# Reshaping a helical minibinder against an Artemisia annua protein

Let's begin with the surface the binder covers. It is built mostly from helices, and it displays tryptophans, phenylalanines, leucines and isoleucines, along with polar residues and arginines. It belongs to a protein from Artemisia annua annotated as an RNA-directed DNA polymerase, or reverse transcriptase zinc-binding domain protein, and our sequence may be just one domain of it.

Here is the target: MGPSKEEETRDHCFFICPIIKIIWFRIWNWWDAPSSFNPSLLNIISGNFGFFKDKWGIKLFQAVCFTSIWHIWNWRNKICHASSEDERIAFRNEDIFPLIQRTSLLWASNRASNNRFSWKHWIHNSADLNTS

And here is the starting binder, 67 residues long: SEMKKLIAAIKKLIKDLKSLIKKLEAQGPSAENREDIKIFKKQLAFYQKLLEVYEEEDAEEEAEEAQ

Co-folded model of the target and the binder:
Amino acid sequence: MGPSKEEETRDHCFFICPIIKIIWFRIWNWWDAPSSFNPSLLNIISGNFGFFKDKWGIKLFQAVCFTSIWHIWNWRNKICHASSEDERIAFRNEDIFPLIQRTSLLWASNRASNNRFSWKHWIHNSADLNTS
Amino acid sequence: SEMKKLIAAIKKLIKDLKSLIKKLEAQGPSAENREDIKIFKKQLAFYQKLLEVYEEEDAEEEAEEAQ
Repeated sequence: MGPSKEEETRDHCFFICPIIKIIWFRIWNWWDAPSSFNPSLLNIISGNFGFFKDKWGIKLFQAVCFTSIWHIWNWRNKICHASSEDERIAFRNEDIFPLIQRTSLLWASNRASNNRFSWKHWIHNSADLNTS
Repeated sequence: SEMKKLIAAIKKLIKDLKSLIKKLEAQGPSAENREDIKIFKKQLAFYQKLLEVYEEEDAEEEAEEAQ
């Protein structure tokens, strides 16, 4: 599964499949995003998240979303190209949410120039980081 | 159009990723920096491919409208 399979639609690939929606629900919960927010590729990549007070929060959440899209892509590719049923099941059962949190911390820290976020603060109350 | 806005946003993201990679490369080699650069380069390659897909889609739409 990859960008060459975009005929499944951009939103289906990254957002709508039930198991992928679970990942996005965990991201929403992590960032206290309103339940009415329905992510789309355009909104995410353009930074159109109407619930943040300032551009810093937009940049942080956008980094989380960019990382999420990339990890979901890699995860679906691993499943699609698995060499056996056992391998496919193992890949499907991987929890990629901690990977999303870890990779996004890297991105956010580098976008903030010299502002480093602790792992504890990043995973626990990222909404508090939004206000700083 | 929506497609053109999306293309512009992806181009901005690609520019930001390239700048990030350059920043890390300028900090000098370390095992940590090498892994960070590797991750960002993989993300860059993904978004560059995504841009190609949408630019092709946009070009096809313009060609169809011209007919």

The binder lays two helices across that surface. Nothing you will see was made or tested in a laboratory; the structures and binding effects are all predictions. Each candidate is built from the best design so far, which I'll call the reference, and compared with it. Try guessing each outcome as we go.

## 1. Q43R

We start on the binder's second helix, where Q43 rests against the target's W70 and W107. With Q43R in place, predicted binding is weaker than for the reference.

The variant has no reliable placement, so I cannot describe its contacts. Arginine can stack on tryptophan, but it also brings extra length and a charge that may be costly to bury here. We keep the glutamine.

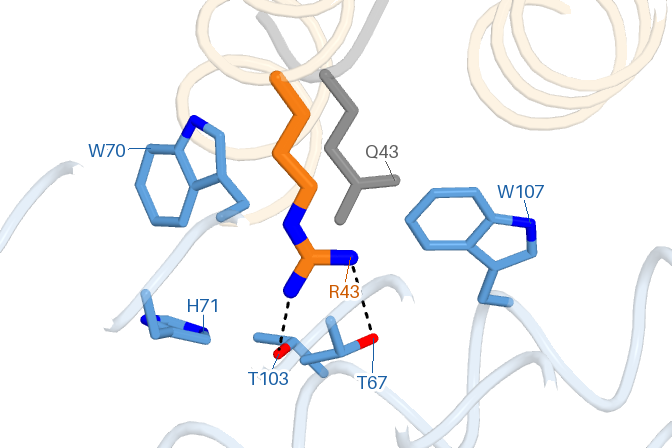
Binder mutation Q43R near the target's W70 and W107, with the old side chain in gray, the new one in orange and target residues in blue. These views use one predicted model apiece and draw its polar contacts as dashes; only those that persist from model to model count as bonds in the text.

## 2. E2L

Near the beginning of the first helix, the binder's E2 touches the target's L42. Predicted binding under E2L is essentially preserved.

The leucine still meets L42 and also reaches the target's E7. Pairing two leucines sounds attractive, but a helix end is probably too exposed to reward it. The reference stays as it is.

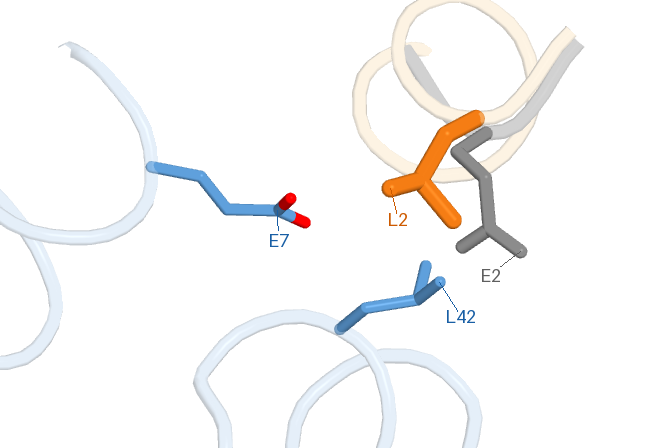
Binder mutation E2L with the target's E7 and L42.

## 3. Y47N

The binder's Y47, on the second helix, lies against the target's F66 and hydrogen-bonds to its backbone. The modelled interaction between the target and the Y47N variant suffers.

The new arrangement is uncertain. Asparagine can form hydrogen bonds, but it is much shorter and has no ring, so it likely replaces neither the tyrosine's reach nor its packing. Y47 stays.

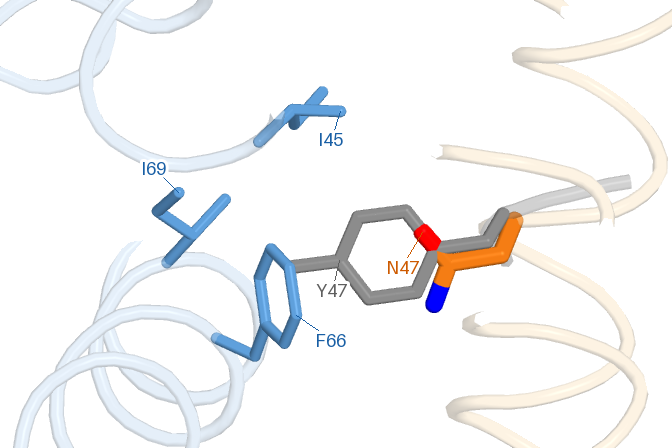
Binder mutation Y47N with the target's I45, F66 and I69.

## 4. L6E/E57A

Now for a pair. On the first helix, the binder's L6 contacts the target's L42 and I45; on the second, its E57 only grazes the target's R10. In the L6E/E57A variant, the binder's predicted hold is about unchanged.

You might expect a penalty for putting a charge beside hydrophobic residues. But this complex is not modelled with confidence, so the tie is doubtful evidence of tolerance, and we cannot separate the two effects. Neither mutation is kept.

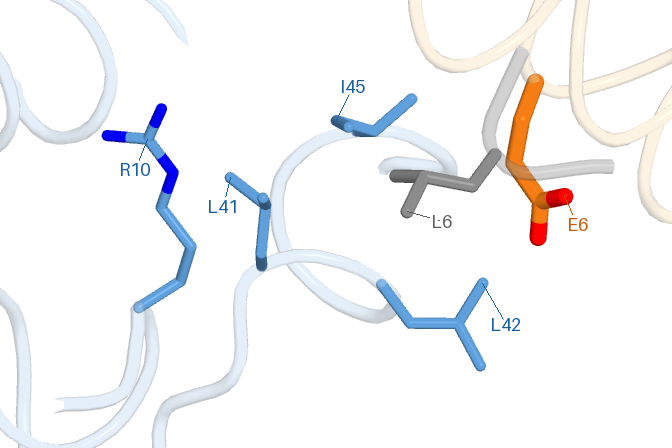
Binder mutation L6E, with the target's R10, L41, L42 and I45 drawn.

## 5. I37V

The binder's I37 sits on the second helix and makes no consistent contact with the target. Swap in I37V and the design is predicted to bind much like the reference.

Valine doesn't engage the target either. Trimming one carbon away from the interface presumably changes little, and we keep the isoleucine.

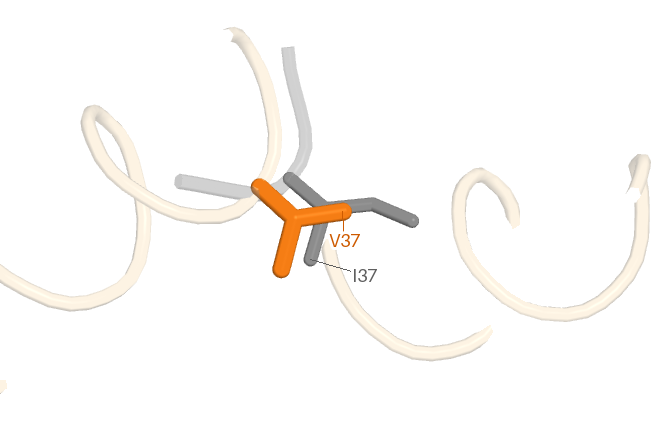
Binder mutation I37V, with no target residue near enough to draw.

## 6. D16N

On the first helix, the binder's D16 forms a salt bridge with R111, in a loop of the target. Relative to the reference, D16N is predicted to favor complex formation.

The asparagine only brushes R111, so the contacts don't explain the gain. Perhaps the bridge never repaid the cost of stripping water from the aspartate. D16N goes into the reference.

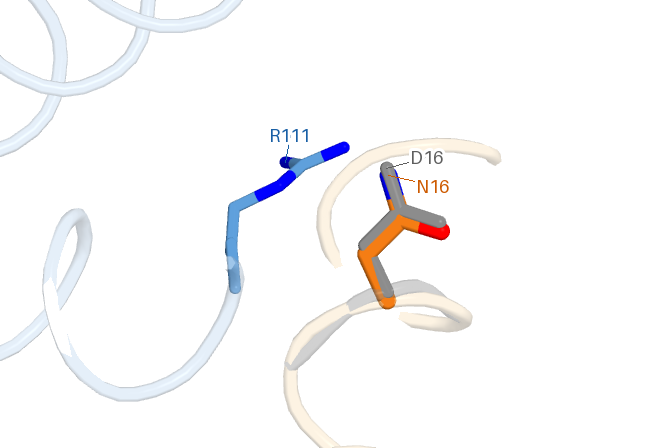
Binder mutation D16N with the target's R111.

## 7. F40Y

The binder's F40, on the second helix, nestles against the target's L106 and W107. With F40Y in place, computed binding is weaker than for the reference.

We get no dependable structure to inspect. Tyrosine adds just a hydroxyl, which may crowd its neighbors or be buried without a hydrogen-bond partner. The mutation is set aside.

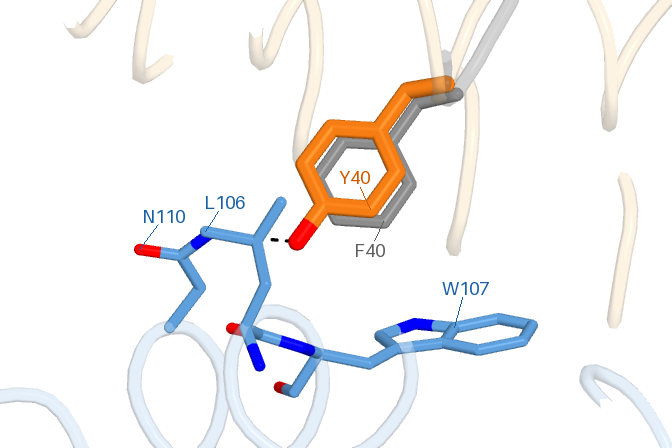
Binder mutation F40Y with the target's L106, W107 and N110.

## 8. L13A

From the first helix, the binder's L13 reaches both F66 and W107 of the target. Predicted binding under L13A is severely impaired.

How this variant sits is unresolved. Alanine suits a helix, but it probably leaves a gap where leucine covered those aromatic rings. We retain L13.

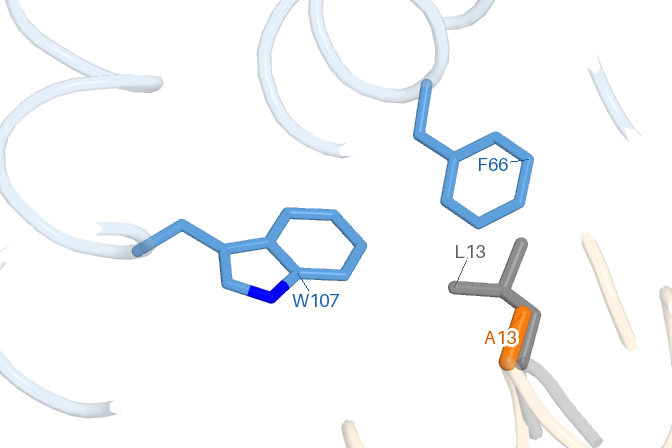
Binder mutation L13A with the target's F66 and W107.

## 9. L50Y

The binder's L50, on the second helix, has no lasting contact with the target. The predicted interaction with the L50Y variant suffers.

The complex becomes uncertain, and there is no lost contact at this position to blame. A bulky ring might disturb the binder's own packing or crowd the target. L50 remains.

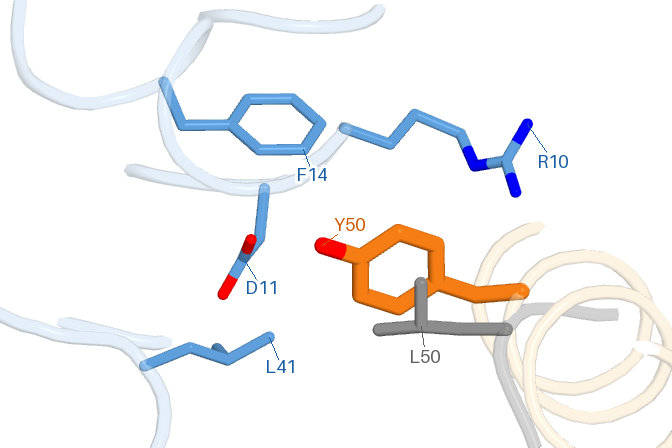
Binder mutation L50Y with the target's R10, D11, F14 and L41.

## 10. F40L

We return to the binder's F40 and its target partners, L106 and W107. In the F40L variant, the binder's hold is expected to be weaker.

Again the placement is unreliable. Leucine is hydrophobic but smaller, and tyrosine is aromatic but larger and more polar. Since both lose ground, I infer that the site prefers phenylalanine's flat, wholly nonpolar shape. We keep it.

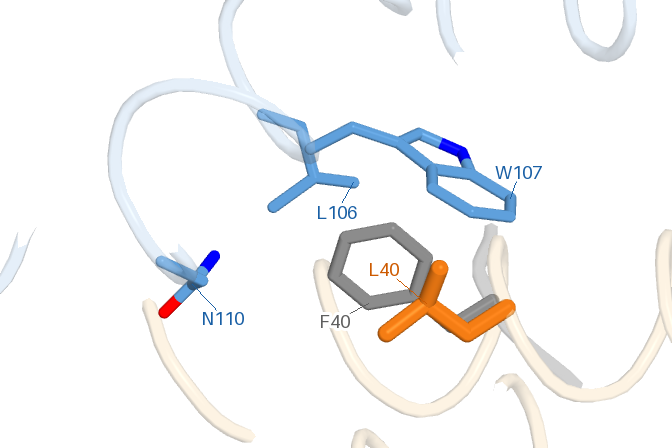
Binder mutation F40L with the target's L106, W107 and N110.

## 11. K42N/Y47H

Both these positions are on the binder's second helix. K42 lies along the target's W70, while Y47 meets the target's F66 through packing and a backbone hydrogen bond. Swap in K42N/Y47H and we end up with a much weaker predicted binder.

No trustworthy geometry emerges. Histidine lacks tyrosine's reach, as asparagine did, and shortening the lysine may uncover W70. Either or both could be responsible, and neither is carried forward.

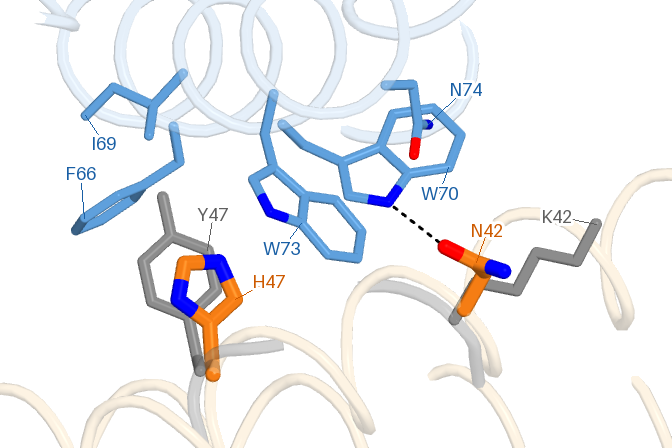
Binder mutations K42N/Y47H with the target's F66, I69, W70 and W73.

## 12. F46L

The binder's F46, on the second helix, sits among the target's F14, I69, W70 and W73. Relative to the reference, F46L is predicted to strongly disfavor complex formation.

The model cannot settle on a position for this variant. That largely aromatic hollow probably needs a broad ring to fill it, and leucine offers less surface. F46 stays.

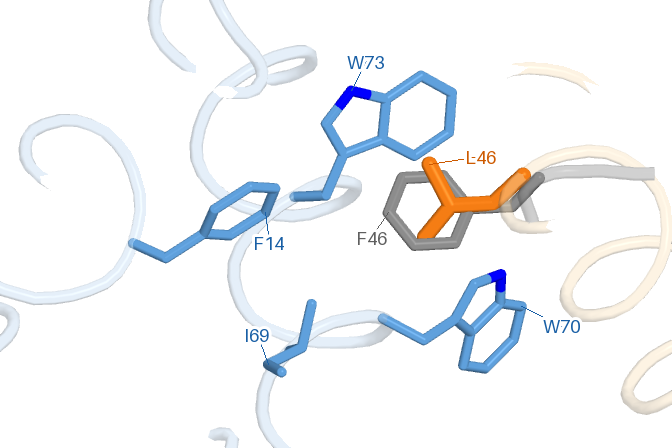
Binder mutation F46L with the target's F14, I69, W70 and W73.

## 13. A9G

On the first helix, the binder's A9 touches the target's I45 and S46. With A9G in place, predicted binding is stronger than for the reference.

Glycine makes only a glancing contact with I45, and it usually destabilizes helices, so there is no obvious explanation. Removing the methyl may let the surfaces settle together more comfortably. A9G joins D16N in the reference.

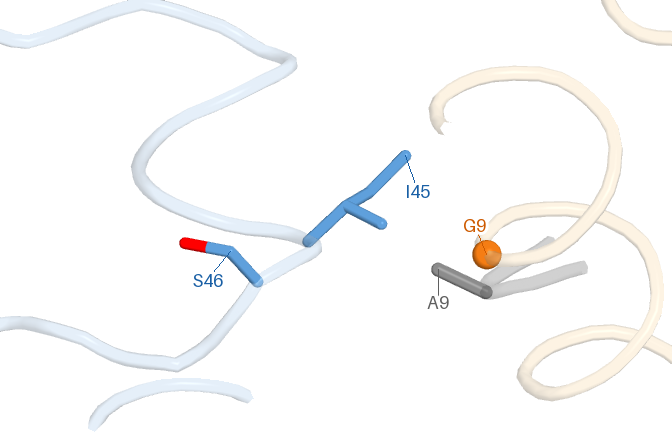
Binder mutation A9G with the target's I45 and S46.

## 14. Q43K

Back to the binder's Q43, against the target's W70 and W107. Computed binding under Q43K is impaired.

The lysine keeps both tryptophan contacts, touches and hydrogen-bonds to the target's T67, and bonds to the backbone of the target's T103. Elsewhere, the binder's K23 loses its hydrogen bond to the backbone of the target's N110. Added contacts, you see, need not bring a predicted gain. As with arginine, burying a positive charge may cost more than it returns. The reference is unchanged.

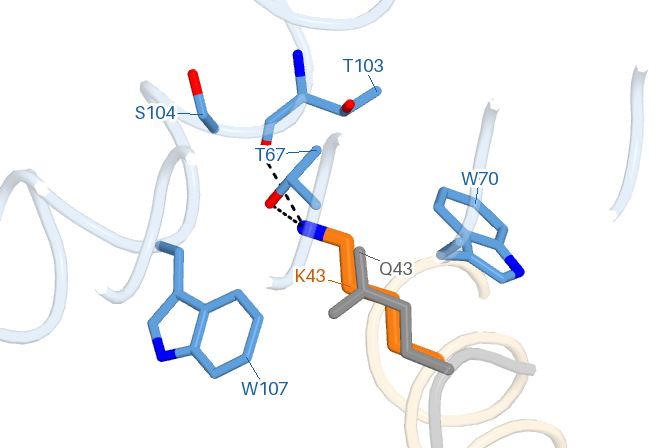
Binder mutation Q43K with the target's T67, W70, T103 and W107.

## 15. Y47Q/K49F

Here we change the binder's Y47, which packs and hydrogen-bonds at the target's F66, together with K49, a second-helix residue with no persistent target contact. The modelled interaction with the Y47Q/K49F variant suffers badly.

Its contacts cannot be read with confidence. Losing the tyrosine is a plausible cause, given the other replacements there, but K49F may contribute. Both mutations are dropped.

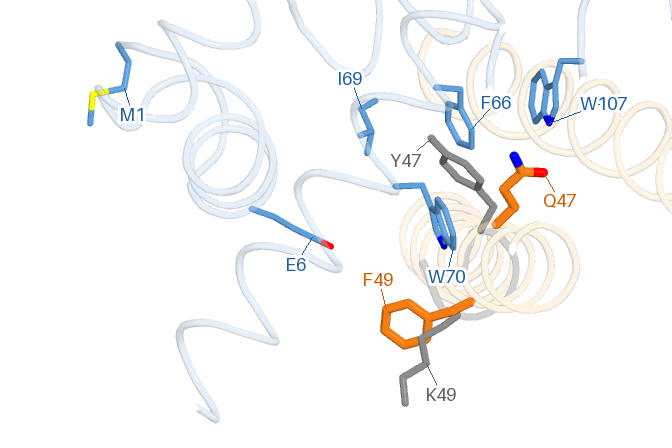
Binder mutations Y47Q/K49F, with target residues including F66, I69 and W70.

## 16. Q43M

Consider again the binder's Q43 and the target's W70 and W107 beside it. In the Q43M variant, the binder's predicted hold is much stronger.

Methionine touches the same tryptophans, so the difference probably lies in chemistry. It is flexible and close to glutamine in size, but offers a nonpolar, sulfur-containing chain that suits aromatic rings. That reading also fits the losses with arginine and lysine. Q43M enters the reference.

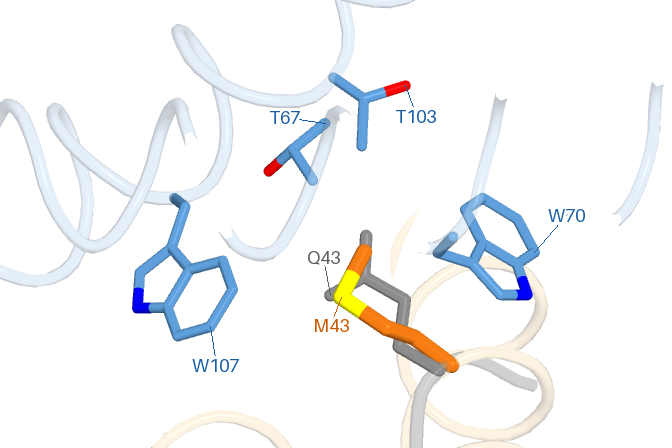
Binder mutation Q43M with the target's T67, W70, T103 and W107.

## 17. L20V/D36N

The binder's L20, on the first helix, contacts the target's W107 and N110, and its D36, on the second, contacts the target's L106. Swap in L20V/D36N and the design becomes a stronger predicted binder.

Both new residues keep those partners. Elsewhere, the binder's K23 now leans on the target's N110, its Q27 hydrogen-bonds to that same residue, and its F40 reaches the target's T103. A smaller side chain and one less charge may allow a closer fit, though neither mutation can be credited alone. We keep both.

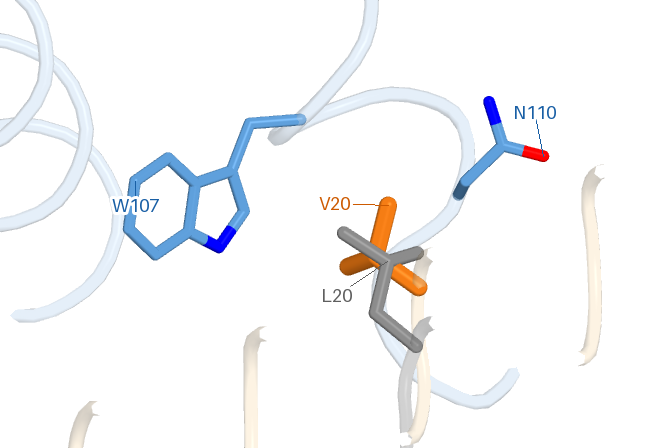
Binder mutation L20V with the target's W107 and N110.

## The resulting design

The best design overall carries A9G/D16N/L20V/D36N/Q43M. Its predicted binding is far better than that of the starting binder, and its interface is modelled with confidence.

Here is its sequence: SEMKKLIAGIKKLIKNLKSVIKKLEAQGPSAENRENIKIFKKMLAFYQKLLEVYEEEDAEEEAEEAQ

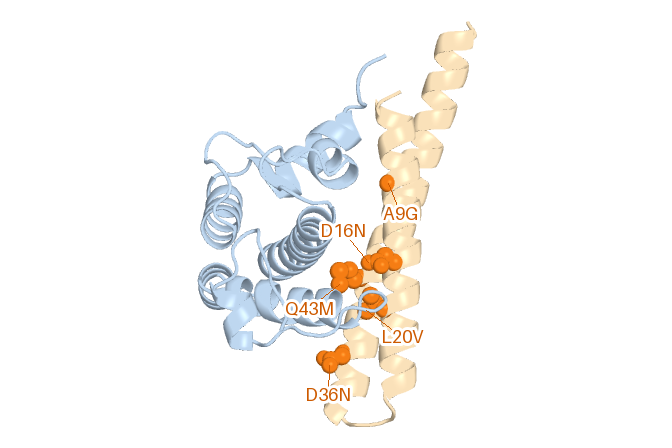
The final complex, with the target in pale blue, the binder in pale orange and side chains that differ from the start as orange spheres.

## What this target wants from a binder

The predictions favor close, nonpolar coverage of the target's aromatic residues. On the binder, that means leucine at 13 against the target's F66 and W107, phenylalanine at 40 against L106 and W107, and methionine at 43 against W70 and W107. It also means phenylalanine at 46 in the hollow formed by the target's F14, I69, W70 and W73, and tyrosine at 47 to cover F66 and bond to its backbone.

Around that core, the predictions favor small or neutral binder residues: glycine at 9, asparagine at 16, and valine at 20 together with asparagine at 36. Binder positions 2 and 37 appear indifferent to the swaps we tried.

They argue against shrinking the binder's L13, F40, F46 or Y47, putting tyrosine at 40 or 50, or placing a positive charge at 43. And they give no automatic reward for a salt bridge or an extra hydrogen bond: on this surface, the modelled gains seem to come from side chains that fit without burying charge.